Scientist: The target is the ECF RNA polymerase sigma factor SigR from Planctomycetota: MDAATLAQLLDQHAAALELYAAQWAPTPEDCVQEAFVELAQQRQAPKNPAAWLYRVVRNRALNAARAQRRRVGYEQIAARLRSEQQAGATHQESTVAEALAELEEESREIVMLRLWSGLTWREIAEVSGVPASSAQRCYAEALLQLQKLFEVKV

The starting nanobody, numbered sequentially like the target, is: QVQLQESGGGLVQPGGSLRLSCAASGSISNILSLGWYRQDPGKGRELVALILSGKKKLYAGSVKGRFTISRDNAKNTVYLEMSSLKPEDTAVYYCNAQLEDPDDDGNQFWGQGTQVTVSS

Where is the site?

Colleague: It is mostly helical, taking in target residues around Asp11, Arg114 and Gln136 through Phe150, plus a loop from Glu93 to Thr95. The starting nanobody has no reliable pose. However believable they sound, all these structures and outcomes are computed, not measured.

Scientist: The first round changes the binder's Gly54 to Gln in CDR2 and Gln98 to Tyr in CDR3. What happens?

Colleague: The pair is predicted to weaken binding. Neither design has a reliable pose to explain why, and the start remains the baseline.

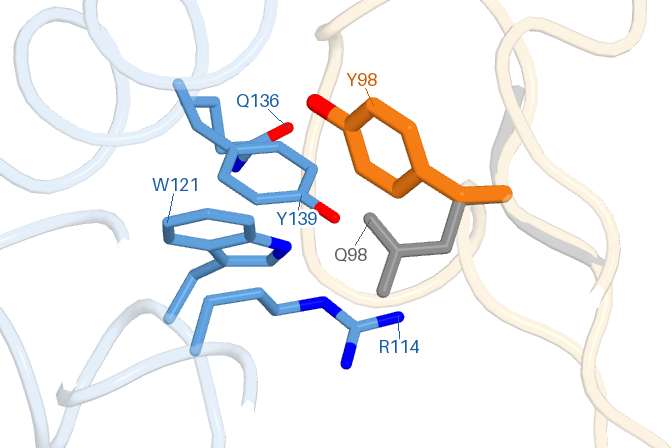
Gln98 to Tyr near target Arg114, Gln136 and Tyr139, with the old binder overlaid on the new pose, the old side chain gray, the new orange and target residues blue. In every panel, a dashed line is a polar contact in that particular model; only those that persist from model to model count as bonds in the text.

Scientist: What about Gln98 to Glu?

Colleague: That is a far better predicted binder and becomes the baseline. Glu98 forms a salt bridge with target Arg114 and rests against target Tyr139. Gln and Glu are nearly the same shape, so the negative charge probably anchors the pose.

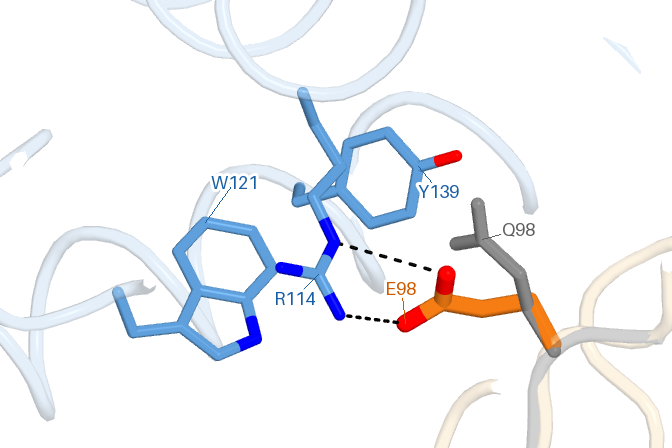
Gln98 to Glu near target Arg114, Trp121 and Tyr139, with the old binder overlaid on the new pose.

Scientist: In CDR3, Asp101 hydrogen-bonds through its backbone to target Gln136. How does Asp101 to Gln fare?

Colleague: It is predicted to be neutral and isn't kept. Gln101 only grazes that glutamine, while binder Leu50 gains contact with target Leu115. The charge here seems dispensable.

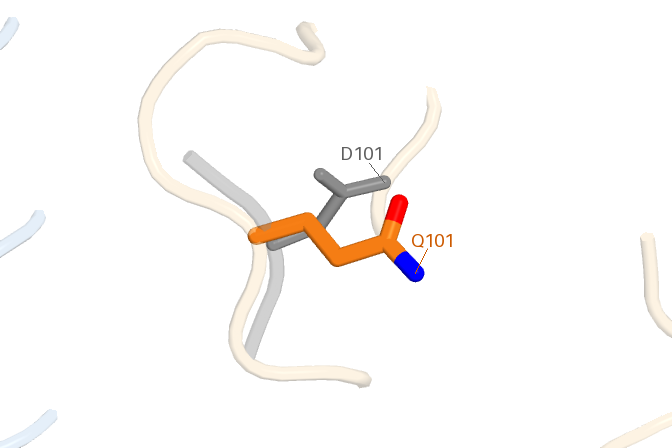
Asp101 to Gln, with no target residue close enough to draw.

Scientist: Next are Ser33 to Glu in CDR1 and Ser53 to Thr in CDR2. Ser33 brushes target Tyr139 and Leu143, and Ser53 brushes target Leu144 and Gln147.

Colleague: Together they are computed to be very unfavorable, so both serines stay. No reliable pose remains. A charge beside hydrophobic residues could be costly, but either replacement might be responsible.

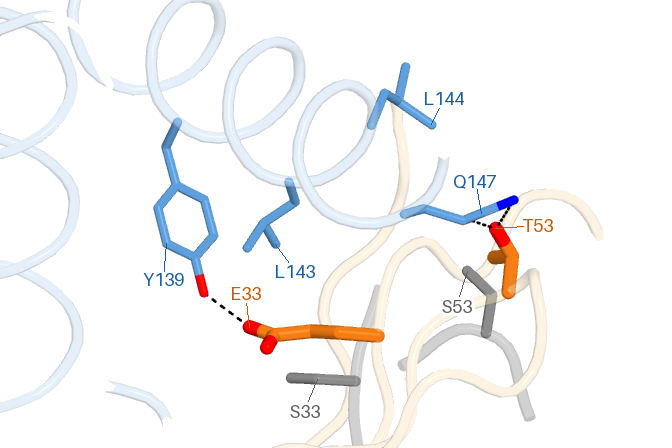
Ser33 to Glu and Ser53 to Thr, with target Tyr139, Leu143, Leu144 and Gln147.

Scientist: And Tyr59 to Asn in CDR2? The tyrosine lies against target Glu93, and its backbone pairs with those of target Ser94 and Val96.

Colleague: It is predicted to weaken binding greatly and is dropped. Asn59 keeps the pairing and hydrogen-bonds to target Glu93, but binder Lys57 loses its backbone bond to target Gln92, and binder Lys64 leaves target Ser94. The ring may help hold the target's loop in place.

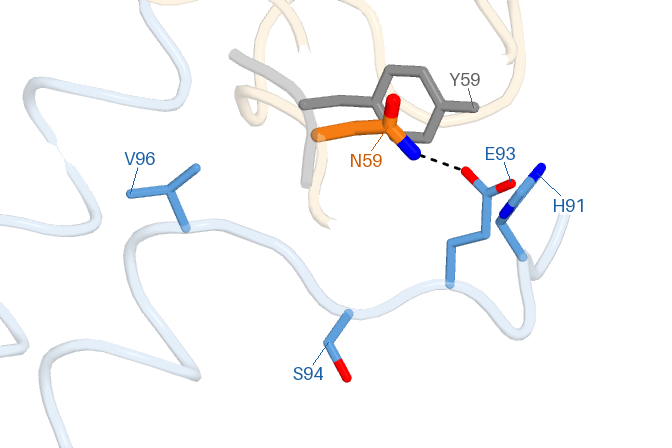
Tyr59 to Asn, with target His91, Glu93, Ser94 and Val96.

Scientist: What of Lys56 to Ala with Asp101 to Ser? In CDR2, Lys56 touches target Gln92, Gln147 and Phe150, and hydrogen-bonds to target Thr90 and Gln147. Asp101 has its backbone bond to target Gln136.

Colleague: The pair is predicted to be beneficial and becomes the baseline. Ala56 keeps the contacts with target Gln147 and Phe150, while Ser101 just grazes target Gln136. Binder Lys43 gains a salt bridge to target Asp11, and binder Lys64 bonds to the target's loop as binder Lys57 lets go. A smaller residue at 56 may let the interface resettle, though neither replacement is isolated.

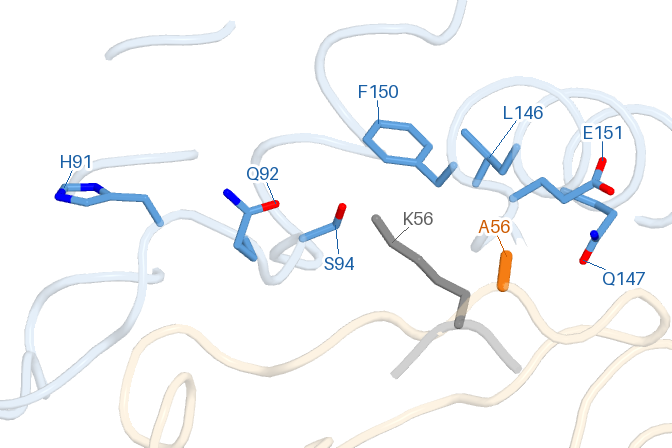
Lys56 to Ala, with target Gln92, Gln147 and Phe150.

Scientist: Now Asp105 to Tyr and Gln108 to Asn, in CDR3. Asp105 rests on target Thr120, and Gln108 hardly reaches target Arg114.

Colleague: They are predicted to be harmless, but the baseline stands. Tyr105 skims target Trp121, Arg122 and Gln136, Asn108 settles against target Arg114, and binder Asp103 gains a backbone bond to target Gln136. The new ring apparently finds no pocket.

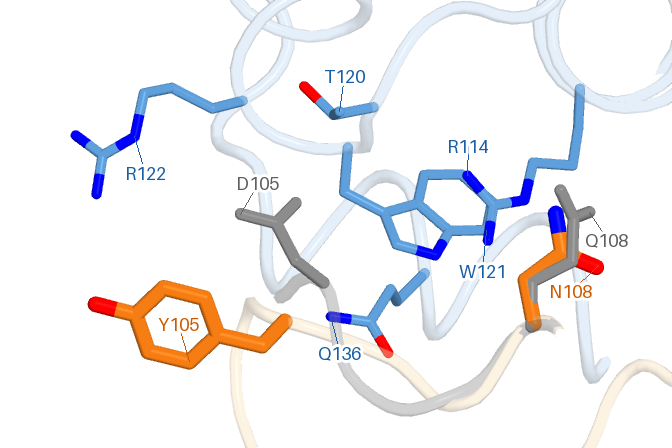
Asp105 to Tyr and Gln108 to Asn, with target Arg114, Thr120, Trp121 and Arg122.

Scientist: How about Leu32 to Gln with Ala56 to Met? Leu32, in CDR1, sits on target Tyr139 and Ala140, and Ala56 on target Gln147 and Phe150.

Colleague: This is a much poorer predicted binder and is discarded. Gln32 loses target Ala140. Met56 reaches target Leu146 but gives up the backbone bond to target Gln147, and framework contacts with target Asp11 and Gln12 vanish. Polarity at 32, bulk at 56, or both could be at fault.

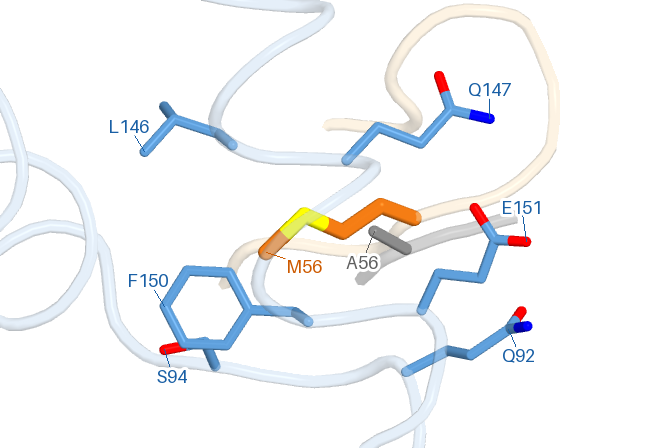
Ala56 to Met, with target Leu146, Gln147 and Phe150.

Scientist: In CDR3, Asp104 hydrogen-bonds to target Gln136. What does Asp104 to Glu do?

Colleague: Predicted binding is about the same, so it isn't adopted. The longer side chain trades that bond for glancing contacts with target Trp121, Arg122 and Ala132, suggesting the bond is worth little.

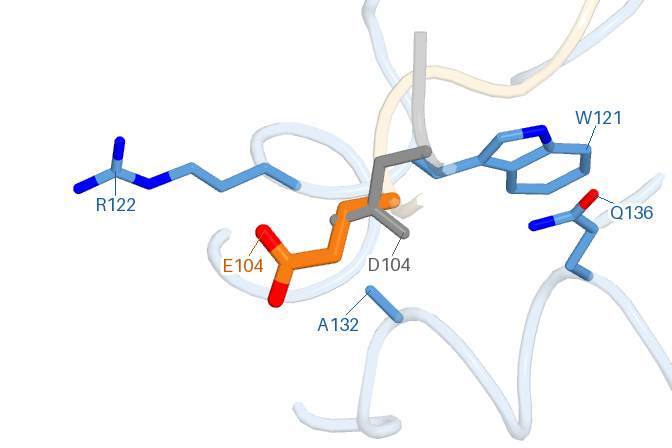
Asp104 to Glu, with target Trp121, Arg122, Ala132 and Gln136.

Scientist: This round pairs Leu52 to Asn with Tyr59 to Asn. Leu52, in CDR2, nestles against target Leu143, Leu146 and Gln147, while Tyr59 lies along the target's loop.

Colleague: It is predicted to be very harmful, and neither is kept. Asn52 contacts only target Leu143, bonding to its backbone, and Asn59 retains just the backbone pairing. New salt bridges appear elsewhere, but contacts with target Asp11 and Gln12 go. Lost hydrophobic packing may contribute, though Asn59 alone already carries a large predicted penalty.

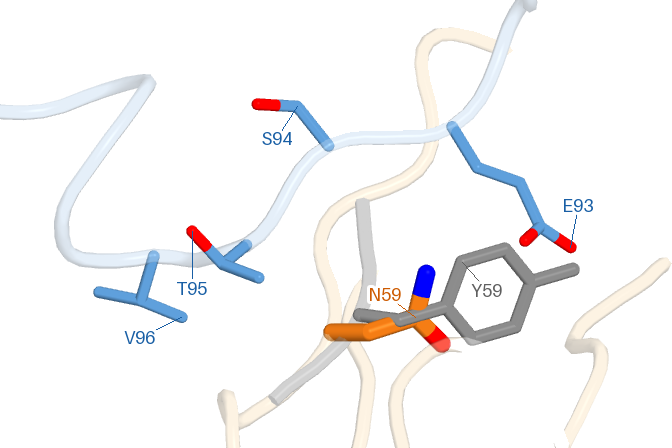
Tyr59 to Asn, with target Glu93, Ser94, Thr95 and Val96.

Scientist: From those same contacts, what about Leu52 to Arg with Tyr59 to Phe?

Colleague: That is computed to be highly unfavorable, so the baseline holds. The binder can no longer be placed reliably. A long, charged side chain among the target's leucines is a plausible cause, but the missing tyrosine hydroxyl can't be excluded.

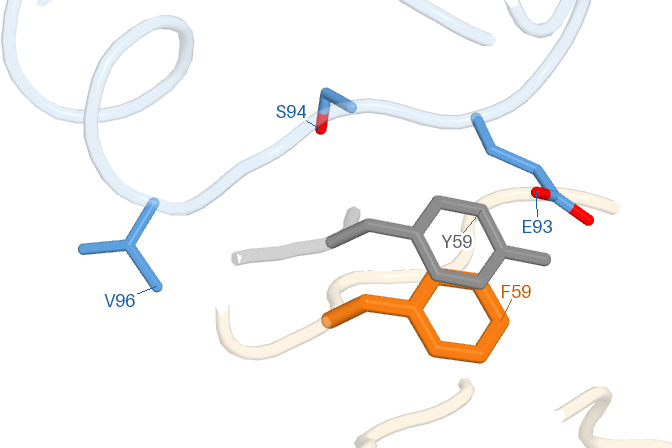
Tyr59 to Phe, with target Glu93, Ser94 and Val96.

Scientist: And Asp105 to Ser, where the aspartate leans on target Thr120?

Colleague: The replacement is predicted to be neutral and is left out. Ser105 makes no lasting contact, while binder Asp104 gains a salt bridge to target Arg122, perhaps compensating.

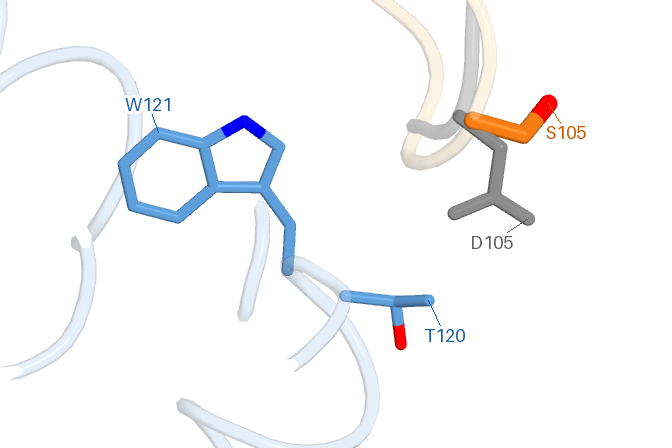
Asp105 to Ser, with target Thr120 and Trp121.

Scientist: Next come Leu58 to Phe and Asp104 to Glu. Leu58, in CDR2, touches target Ser94, Ala99 and Phe150, and Asp104 bonds to target Gln136.

Colleague: They are predicted to strengthen binding, and both enter the baseline. Phe58 keeps the leucine's contacts and adds target Thr95, Val96 and Leu146, while Glu104 rests on target Ala132. Since Glu104 alone appears neutral, the gain probably comes from the ring filling hydrophobic space between the target's loop and helices.

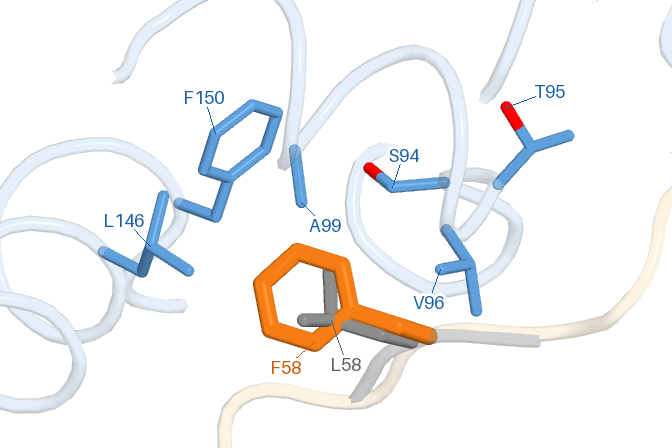
Leu58 to Phe, with target Ser94, Thr95, Val96, Ala99, Leu146 and Phe150.

Scientist: What about Asp103 to Leu in CDR3? Its backbone bonds to target Gln136.

Colleague: That is predicted to be harmless, without displacing the baseline. Leu103 scarcely meets that glutamine, while binder Asp105 picks up target Thr120 and Trp121. This stretch seems able to swap contacts cheaply.

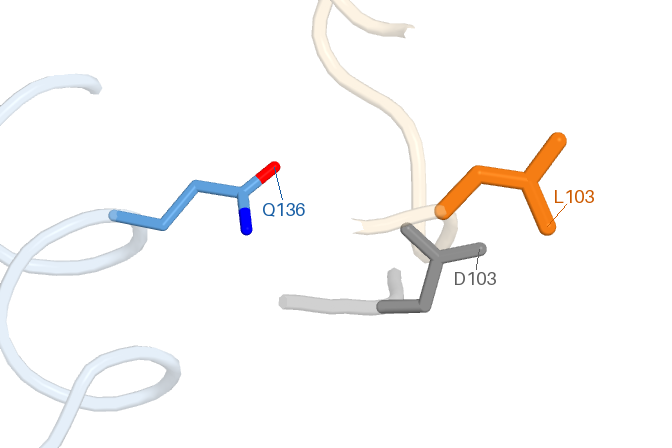
Asp103 to Leu, with target Gln136.

Scientist: Then Leu52 to Ile with Tyr59 to Arg? Leu52 still meets target Leu143, Leu146 and Gln147, and Tyr59 the loop at target Glu93.

Colleague: The result is a poorer predicted binder and is set aside. Arg59 adds a salt bridge to target Glu93, but Ile52 loses target Gln147. So do the backbones of binder Gly54, Lys55 and Ala56, although binder Ser53 now bonds to it. Those lost backbone bonds may outweigh the gains.

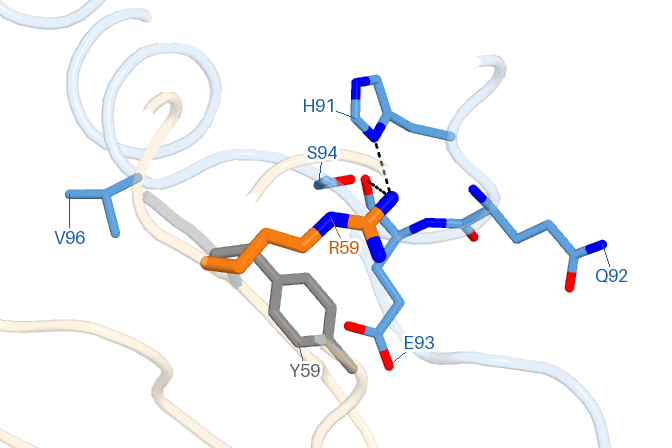
Tyr59 to Arg, with target Gln92, Glu93, Ser94 and Val96.

Scientist: How do Ser33 to Ala and Ala56 to Lys fare? Ser33 skims target Tyr139 and Leu143, and Ala56 meets target Gln147 and Phe150.

Colleague: They are predicted to be strongly deleterious and are dropped. Ala33 grazes only target Leu143. Lys56 keeps the packing, but it and binder Lys55 lose their backbone bonds to target Gln147, and binder Phe58 loses target Thr95 and Val96. The lysine may displace CDR2, though Ala33 could share the blame.

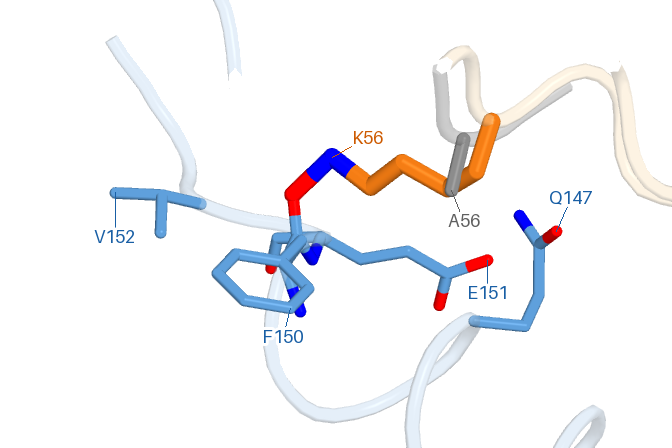
Ala56 to Lys, with target Gln147, Phe150 and Glu151.

Scientist: And Ser53 to Asn? The serine only brushes target Gln147.

Colleague: It is computed to be unfavorable, so Ser53 stays. Asn53 makes the same faint contact, which leaves the loss unexplained.

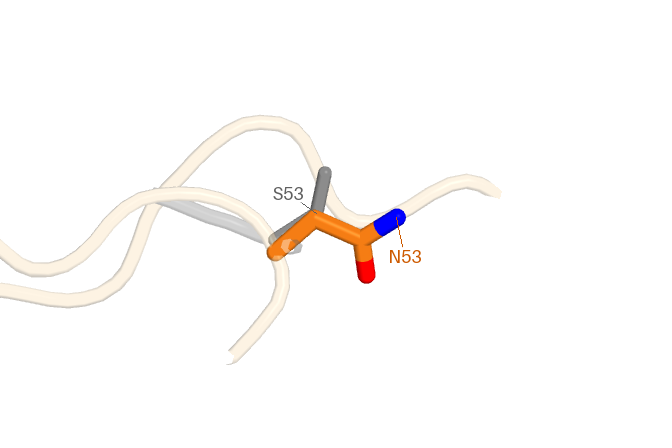
Ser53 to Asn, with no target residue close enough to draw.

Scientist: What about Leu52 to Val with Lys57 to Tyr? Leu52 sits against target Leu143, Leu146 and Gln147, and Lys57 grazes target Ser94.

Colleague: The pair is predicted to weaken binding sharply and isn't kept. No dependable pose remains. Valine may be too short for the target's leucines, but its effect can't be separated from the tyrosine's.

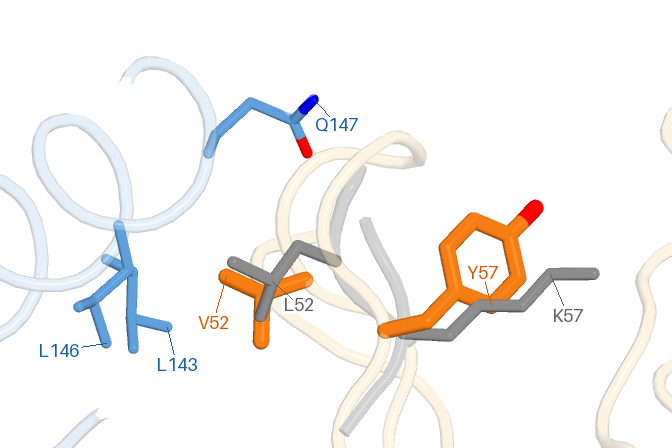
Leu52 to Val and Lys57 to Tyr, overlaid on the earlier design's pose, with target Leu143, Leu146 and Gln147.

Scientist: Which design comes out best?

Colleague: The one carrying Lys56 to Ala, Leu58 to Phe, Gln98 to Glu, Asp101 to Ser and Asp104 to Glu. It is a far better predicted binder than the start, with a confidently modelled interface: QVQLQESGGGLVQPGGSLRLSCAASGSISNILSLGWYRQDPGKGRELVALILSGKAKFYAGSVKGRFTISRDNAKNTVYLEMSSLKPEDTAVYYCNAELESPDEDGNQFWGQGTQVTVSS

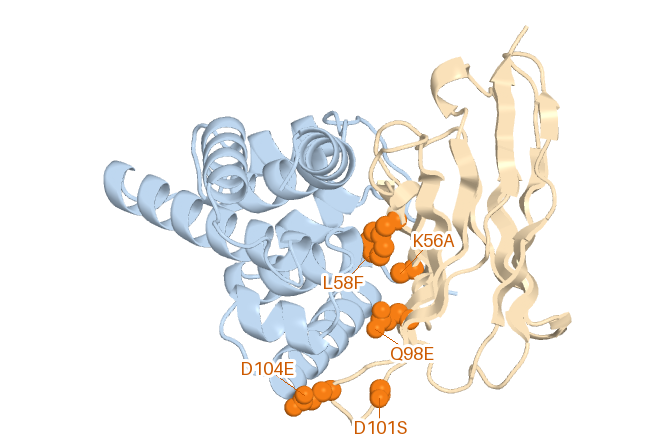
The final complex, with the target pale blue, the binder pale orange and side chains that differ from the start as orange spheres.

Scientist: So what does this target want from a binder?

Colleague: The predictions favor glutamate at binder position 98, facing target Arg114, and a close-fitting CDR2. That means Leu52 against the target's leucines, a small Ala56 beside the backbone bonds to target Gln147, an aromatic Phe58 reaching target Val96 and Phe150, and Tyr59 along the target's loop. The binder's hydrophobic Leu32 and its framework, including Tyr37, Lys43 and Leu47, extend the interface, while positions 101 and 103 to 105 tolerate change.

They disfavor Asn at binder position 53 or 59. On the less certain evidence of paired replacements, they also disfavor replacing Leu52 or Ser33, making position 32 polar, or putting a long side chain at 56.